# Design review: a minibinder against MoaE

The starting design is a 66-residue minibinder that lays two helices against bacterial MoaE, a molybdenum cofactor biosynthesis protein.

Target sequence: MPEDNEKIFARITTSPLSADSAYQFCLSPENGAVNIFIGTVRNEFGGRPVEQIDYQAYPDMAEKILRTILQSACGQWPLNKVYAVHRIGLLKVTEASIVVAVGAGHRGEAFEACRWIMEAIKRDLPVWKKEFFADGSVEWQHAGATAISKK

Starting binder sequence: DIDAENVKKIIRLIVKFFRENKDKEYRKYMVEFGKKRIEKAKEKGELSEADAEELEKLIKELEKEL

Backbone model:
Amino acid sequence: MPEDNEKIFARITTSPLSADSAYQFCLSPENGAVNIFIGTVRNEFGGRPVEQIDYQAYPDMAEKILRTILQSACGQWPLNKVYAVHRIGLLKVTEASIVVAVGAGHRGEAFEACRWIMEAIKRDLPVWKKEFFADGSVEWQHAGATAISKK
Amino acid sequence: DIDAENVKKIIRLIVKFFRENKDKEYRKYMVEFGKKRIEKAKEKGELSEADAEELEKLIKELEKEL
């Protein structure tokens, strides 16, 4: 990925996510904190039982937007390592859809930046999800904001 | 302002991806996504009126190309 550097790792993948890979990327002598957020598939949405979710994206676009979000975080806090990987494809309940990790000198920056990154992902990352409900119904929506139909 | 610069970067990426891919459905999605992102930014106070107008013009130009 030619836009990556030693500080930033951003990917869209069909493979299972690894919090350990995020942790290992963020290890640095300069870091006194690594904060990791893992977003997982829940067994319900809006009170309705969910069995699985199909996440979809245009990978090249989504990856560049994800990288832009991480770059913006690095412009706001003194961060040493930032990592974000979003999984697409079919995910079962409990599987991780997103892993975000931030390595910083101190915990305050790591907490603040990780929270900001997740909110920016929910707002700006163009990922859709098709939710497969236990009653057999299926619905599409944007992962973090207003639903955008995809047919 | 860091919020405004984030929105501008996202919109510029949308323009870039629109120009790189001629698929009509892909392009319609880019325009719709851009419009919604600007609308959200205005709602949250992340953009000045001048910045919002400039970004809206960019999206409108793409919409004419659909």
């Amino acid at each position: 990925m030619p836009e990556d550097n030693e500080k930033i790792f951003a990917r869209i993948t069909t493979s299972p996510l690894s919090a350990d890979s995020a942790y290992q990327f963020c290890l640095s002598p300069e870091n006194g904190a690594v904060n990791i957020f893992i977003g997982t598939v829940r067994n319900e949405f809006g009170g309705r039982p969910v069995e699985q979710i199909d996440y979809q994206a245009y990978p090249d676009m989504a990856e560049k937007i994800l990288r832009t979000i991480l770059q913006s975080a690095c412009g706001q806090w003194p961060l040493n390592k930032v990592y974000a990987v979003h999984r697409i494809g079919l995910l079962k309940v409990t599987e991780a859809s997103i892993v975000v990790a931030v390595g910083a000198g101190h915990r305050g920056e790591a907490f603040e930046a990780c929270r900001w990154i997740m909110e920016a992902i929910k707002r700006d990352l163009p990922v859709w999800k098709k939710e497969f409900f236990a009653d057999g119904s299926v619905e599409w929506q944007h992962a973090g904001a207003t639903a955008i139909s995809k047919k | 302002d860091i919020d405004a610069e984030n929105v501008k970067k996202i919109i510029r990426l949308i323009v870039k991806f629109f120009r790189e891919n001629k698929d009509k459905e892909y392009r319609k999605y880019m325009v719709e996504f851009g419009k919604k992102r600007i609308e959200k930014a205005k709602e949250k106070g992340e953009l000045s009126e001048a910045d919002a107008e400039e970004l809206e013009k960019l999206i409108k130009e793409l919409e004419k190309e659909l």

The binder's first helix runs along target Met61, Lys64, Ile65, Thr68, Ser72 and Gln76, and also reaches Trp116 and Asp124. Its second helix covers a largely nonpolar surface around target Tyr58, Met61, Pro126 and Trp128, and extends to the charged pair Arg123 and Asp124. Every structure and every change in binding described here is computed, not measured.

## 1. Leu13→Ile/Tyr29→Phe/Lys36→Asn

Per the model, Leu13→Ile/Tyr29→Phe/Lys36→Asn probably boosts affinity by a wide margin. Ile13 keeps the leucine's contacts with target Lys64, Ile65 and Thr68. Phe29 stays against target Tyr58, Met61, Pro126 and Trp128 but loses Ile148, while position 36 only grazes the target before and after. Removing a hydroxyl may suit the nonpolar surroundings of position 29, though no mutation can be credited individually. All three carry forward.

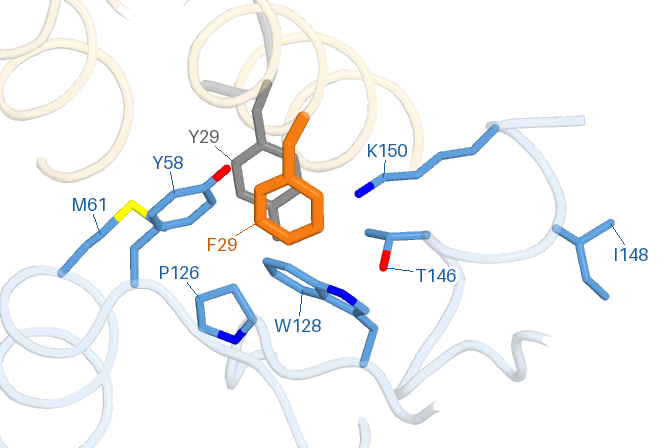
Tyr29→Phe, with the old side chain gray, the new one orange, and target residues including Tyr58, Met61, Pro126 and Trp128 blue. In every panel, a dashed line is a polar contact in that particular model; the text goes by what most predictions agree on, which may be fewer bonds.

## 2. Arg37→Trp

For the Arg37→Trp variant, predicted affinity falls relative to the best design so far. Arg37, on the second helix, forms a salt bridge with target Asp124 despite lying near the positive Arg123. Tryptophan instead rests on target Asp124, Leu125 and Pro126, and the binder adopts a different pose. The salt bridge seems to be worth more than the new packing, so arginine stays.

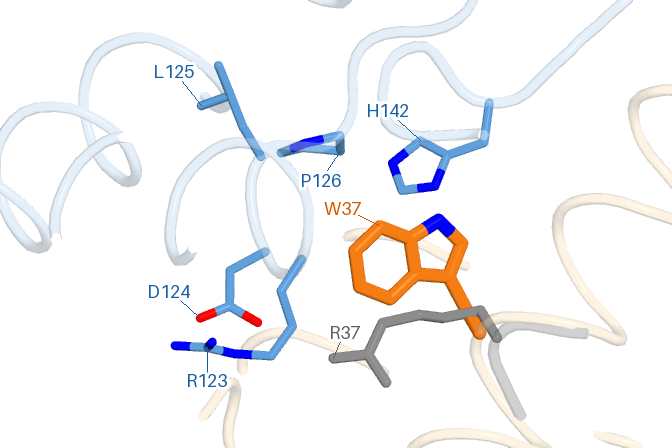
Arg37→Trp near target Arg123, Asp124, Leu125 and Pro126, with the old binder laid onto the new pose.

## 3. Phe33→Ser

The computed effect of Phe33→Ser on binding is strongly negative. The phenylalanine ring covers target Asp124 and Pro126, and with serine the model finds no reliable placement for the binder. A small polar side chain presumably leaves a gap beneath the second helix. Phe33 is retained.

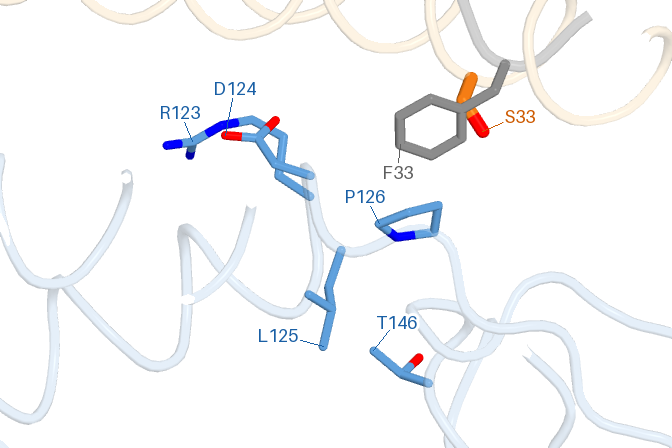
Phe33→Ser beside target Arg123, Asp124, Leu125, Pro126 and Thr146.

## 4. Asn6→Glu/Phe17→Tyr/Arg37→Ile

The model estimates that Asn6→Glu/Phe17→Tyr/Arg37→Ile greatly diminishes binding. The mutations disturb three sites: Asn6's hydrogen bond to target Ser72, Phe17's packing on target Asp60, Met61 and Lys64, and Arg37's salt bridge. No dependable pose emerges. Losing the salt bridge may contribute, as in variant 2, but the causes cannot be separated. None is kept.

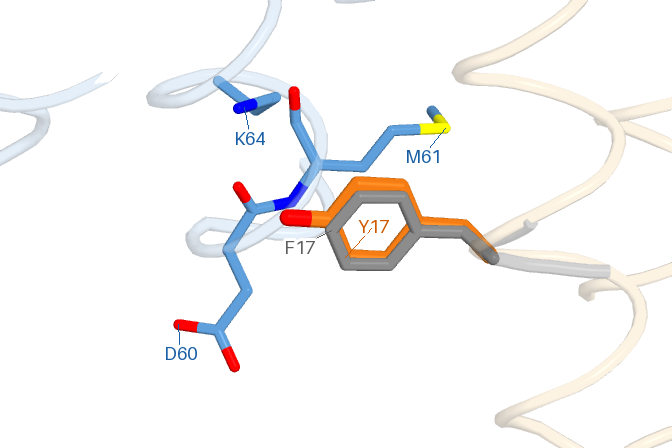
Phe17→Tyr near target Asp60, Met61 and Lys64, with the variant laid onto the earlier design's pose.

## 5. Ile10→Leu

Ile10→Leu renders the binder more potent in the prediction. Both side chains reach from the first helix to target Ile65 and Asp124, so the contacts do not explain the gain. Leucine favors helices more than isoleucine does and may fit the space better. Leu10 carries forward.

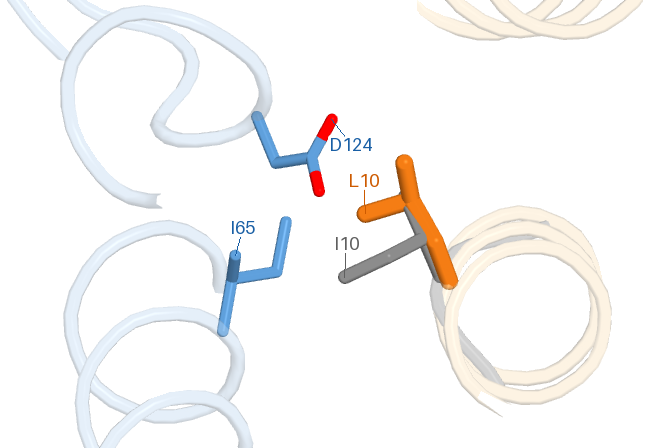
Ile10→Leu beside target Ile65 and Asp124.

## 6. Asn6→Leu

Per the model, Asn6→Leu probably lowers affinity sharply. Asn6 hydrogen-bonds to target Ser72, which a leucine side chain cannot do, and the variant has no well-defined pose. In this particular sequence, that bond may help to position the first helix. Asn6 stays.

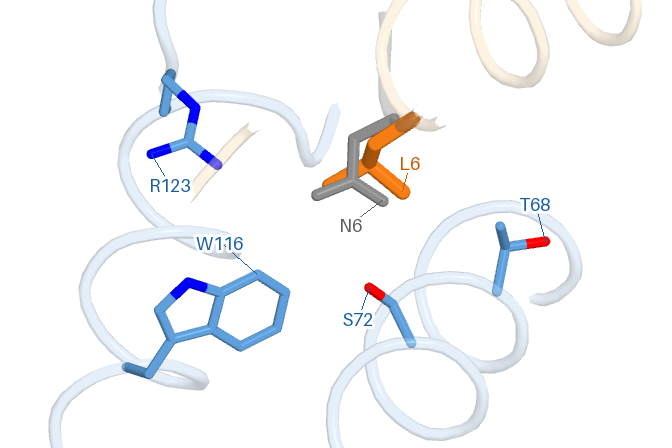
Asn6→Leu near target Thr68, Ser72, Trp116 and Arg123, with the variant laid onto the earlier design's pose.

## 7. Glu32→Leu/Phe33→His

For the Glu32→Leu/Phe33→His variant, modelled affinity falls. Leu32 settles against target Ile148, which glutamate only brushes. His33 keeps the contact with target Pro126 and adds a hydrogen bond to the Asp124 backbone. These apparent gains do not account for the result, although the smaller, more polar ring may cover the site less well. Both mutations are dropped.

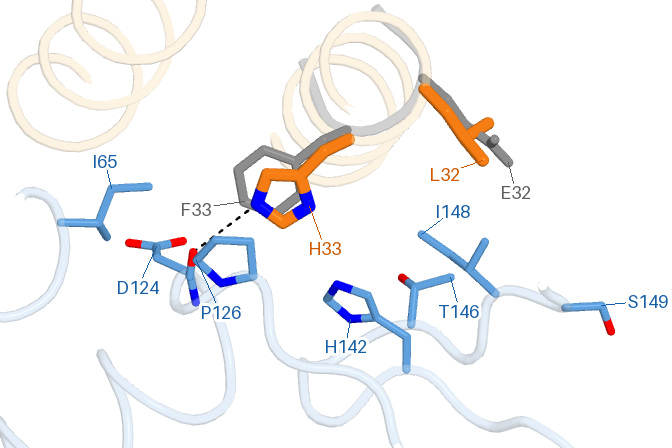
Phe33→His and Glu32→Leu near target Asp124, Pro126, Thr146 and Ile148.

## 8. Ile13→His

The predicted effect of Ile13→His on binding is heavily negative. Ile13 nestles among target Lys64, Ile65 and Thr68, whereas the histidine variant cannot be placed with confidence. A flat polar ring is likely a poor match for a site lined by these side chains' carbon atoms. Ile13 remains.

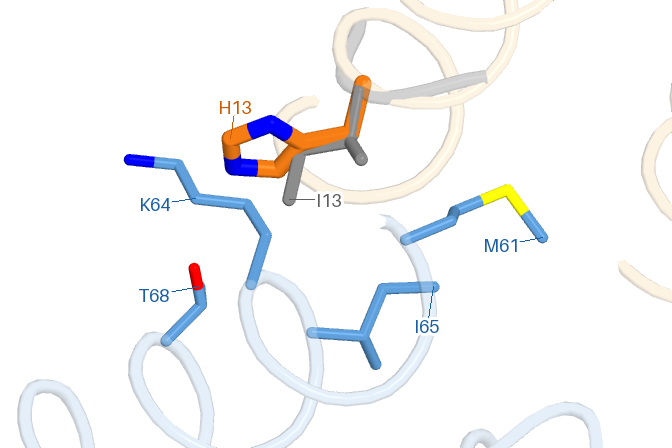
Ile13→His near target Met61, Lys64, Ile65 and Thr68, with the variant laid onto the earlier design's pose.

## 9. Tyr26→Ala

The model estimates that Tyr26→Ala boosts binding. Alanine, on the second helix, still touches target Tyr58, just as the tyrosine does. No new partner explains the gain, but less bulk may let the helix sit more comfortably. Ala26 carries forward.

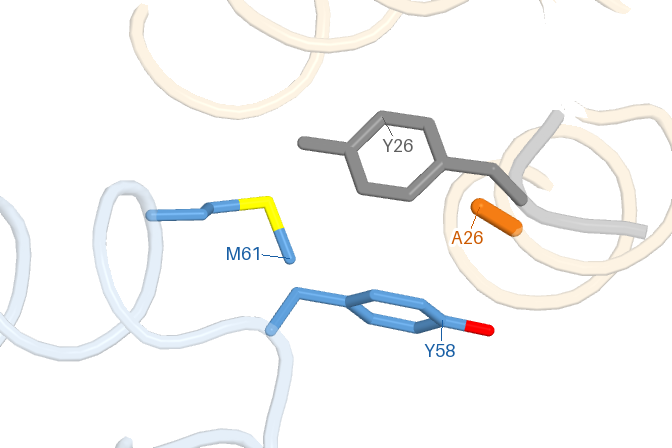
Tyr26→Ala beside target Tyr58 and Met61.

## 10. Lys16→Asp/Phe17→Ser/Lys40→Leu

Lys16→Asp/Phe17→Ser/Lys40→Leu is expected to render the binder more potent. Ser17 keeps only target Met61 from the phenylalanine's contacts, and the binder's unchanged Glu20 gains a salt bridge with target Lys64. Leu40 packs against target Arg123, where lysine makes no lasting contact. Position 16 has no consistent partner either way.

Removing the ring may open access to target Lys64, and shedding positive charge may suit both Lys64 and Arg123. The individual contributions are unresolved, and all three mutations carry forward.

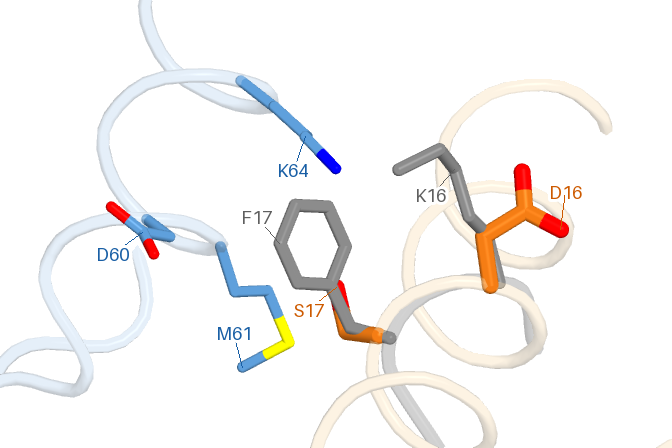
Phe17→Ser and Lys16→Asp near target Asp60, Met61 and Lys64.

## 11. Glu43→Lys

Per the model, Glu43→Lys probably does not alter affinity appreciably. Neither side chain at this second-helix position holds a contact with the target, which may be why reversing the charge matters so little. Glu43 stays.

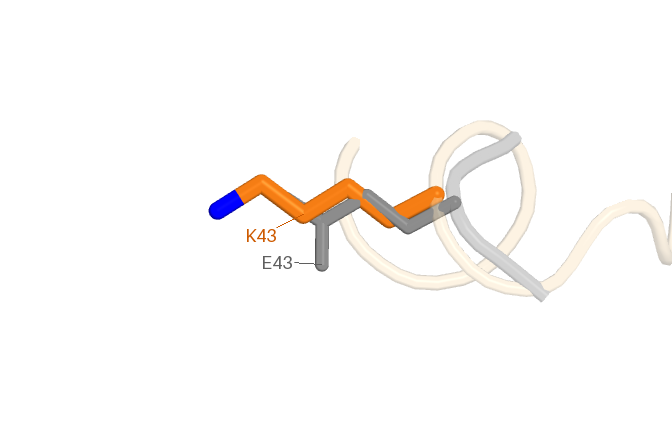
Glu43→Lys, with no target residue close enough to be drawn.

## 12. Ile13→Lys/Phe29→Trp/Leu40→Met

For the Ile13→Lys/Phe29→Trp/Leu40→Met variant, computed affinity falls steeply, and no credible pose remains. Lysine would put a positive charge where Ile13 meets target Lys64 and Ile65. Tryptophan may be too large for Phe29's place among target Tyr58, Met61, Pro126 and Trp128, and methionine alters the side chain facing target Arg123. Any of these could contribute, and all are discarded.

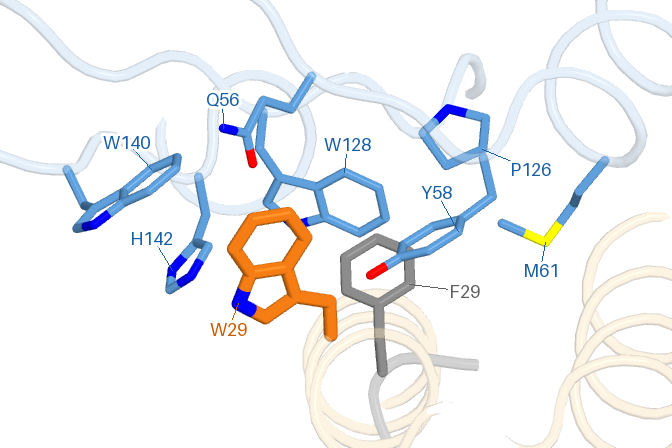
Phe29→Trp among target residues including Tyr58, Met61, Pro126 and Trp128.

## 13. Asn6→Leu/Phe33→Tyr

The modelled effect of Asn6→Leu/Phe33→Tyr on binding is positive. Leu6 gives up the hydrogen bond to target Ser72 and packs on target Trp116. Tyr33 retains the ring's contacts with target Asp124 and Pro126, adds Thr146, and hydrogen-bonds to the Asp124 backbone. Unlike histidine, it offers that bond without giving up ring size.

The same Asn6→Leu mutation is predicted to be very damaging in variant 6, so its effect appears to depend on context. Tyr33 may compensate, or the mutations adopted in between may accommodate it. Both Leu6 and Tyr33 carry forward.

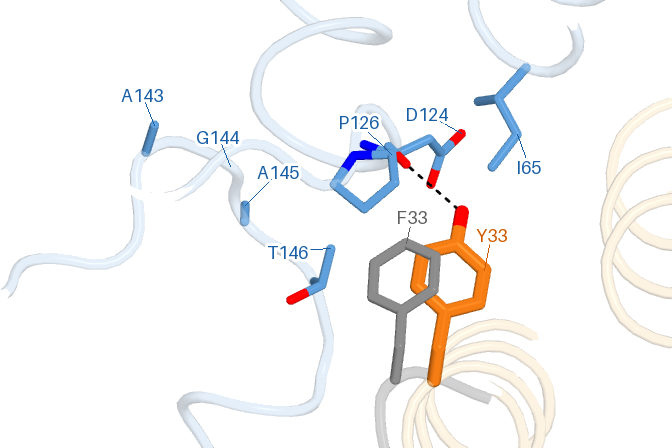
Phe33→Tyr near target Ile65, Asp124, Pro126 and Thr146.

## 14. Glu25→Asp/Asn36→Tyr

The model estimates that Glu25→Asp/Asn36→Tyr leaves binding essentially unchanged. Position 25 only skims target Tyr58 with either acid. Tyr36 lies against target Gly144, Ala145 and Ile148, where asparagine makes only glancing contact. Extra packing near the target's C-terminus seems to add little, and neither mutation is adopted.

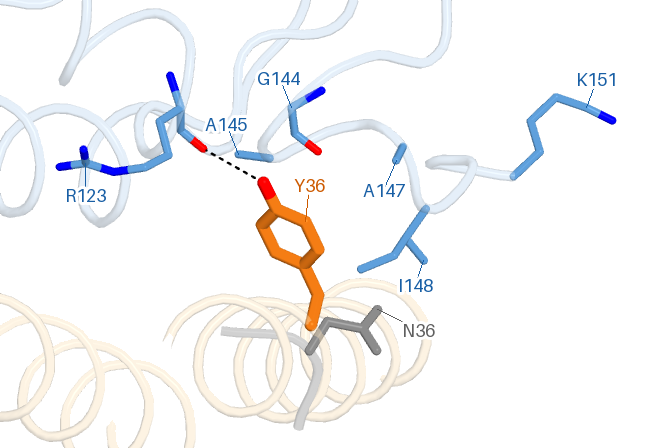
Asn36→Tyr near target Gly144, Ala145, Ala147 and Ile148.

## 15. Leu6→Val/Glu20→Tyr

Leu6→Val/Glu20→Tyr renders the binder far less potent in the prediction, leaving its placement uncertain. Valine may be too short to reach target Trp116 as leucine does, and tyrosine cannot reproduce Glu20's salt bridge with target Lys64. Either change could loosen the first helix, so the cause is open. Leu6 and Glu20 stay.

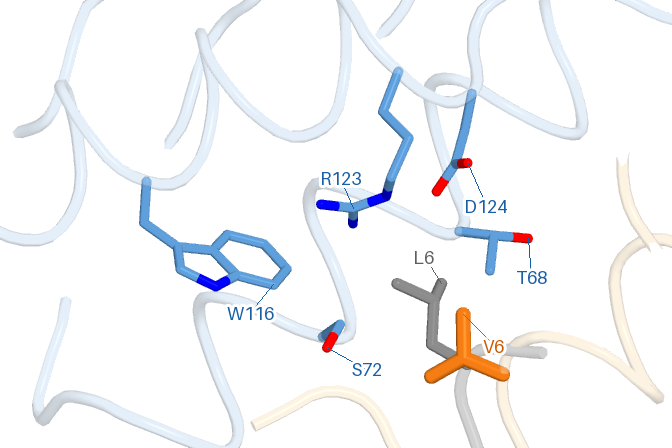
Leu6→Val near target Thr68, Ser72, Trp116, Arg123 and Asp124.

## 16. Ile2→Val

Per the model, Ile2→Val probably has little effect on affinity. Both residues touch target Gln76 from the start of the first helix, suggesting that this edge site tolerates the loss of one carbon. Ile2 is retained.

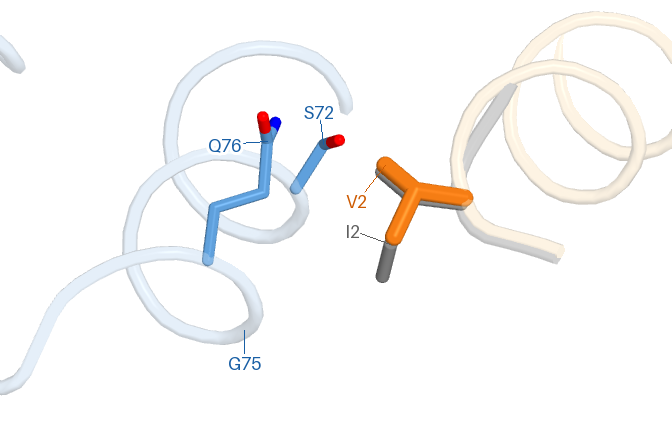
Ile2→Val beside target Ser72, Gly75 and Gln76.

## The resulting design

The best design overall is variant 13, which accumulates the mutations of variants 1, 5, 9, 10 and 13. It has a confidently modelled interface and is predicted to bind far better than the starting design.

Final binder sequence: DIDAELVKKLIRIIVDSFRENKDKEARKFMVEYGKNRIELAKEKGELSEADAEELEKLIKELEKEL

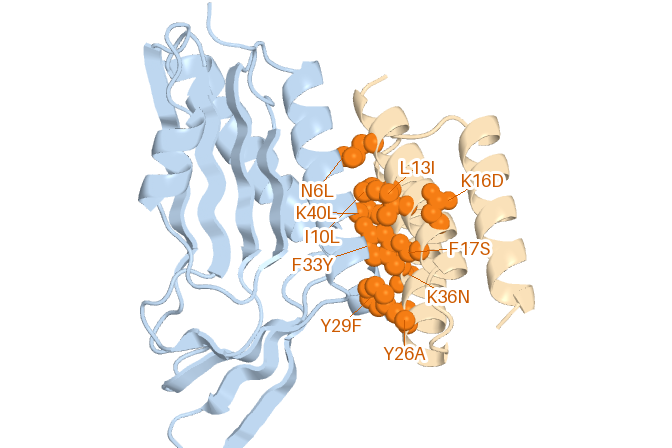
The whole final complex, with the target pale blue, the binder pale orange and the side chains that differ from the start as orange spheres.

## What this target wants from a binder

Along the first helix, the predictions favor aliphatic side chains: Leu10 and Ile13 against target Ile65, and, in the final sequence, Leu6 against target Trp116. Binder Ile14 and Met30 also cover target Met61, though neither is tested by mutation.

On the second helix, they favor Phe29 over the target's Tyr58, Met61, Pro126 and Trp128 patch, and a six-membered aromatic ring at position 33 over target Asp124 and Pro126. The best design uses tyrosine there, adding a backbone hydrogen bond. Small residues suffice at binder positions 17 and 26.

The favored design also pairs charges, Arg37 with target Asp124 and Glu20 with target Lys64, and rests Leu40 on target Arg123. The predictions argue against polar or charged residues at position 13, serine at 33, and hydrophobic replacements for Arg37. Position 6 calls for testing in each new background, while the changes tried at positions 2 and 43, and jointly at 25 and 36, make little predicted difference.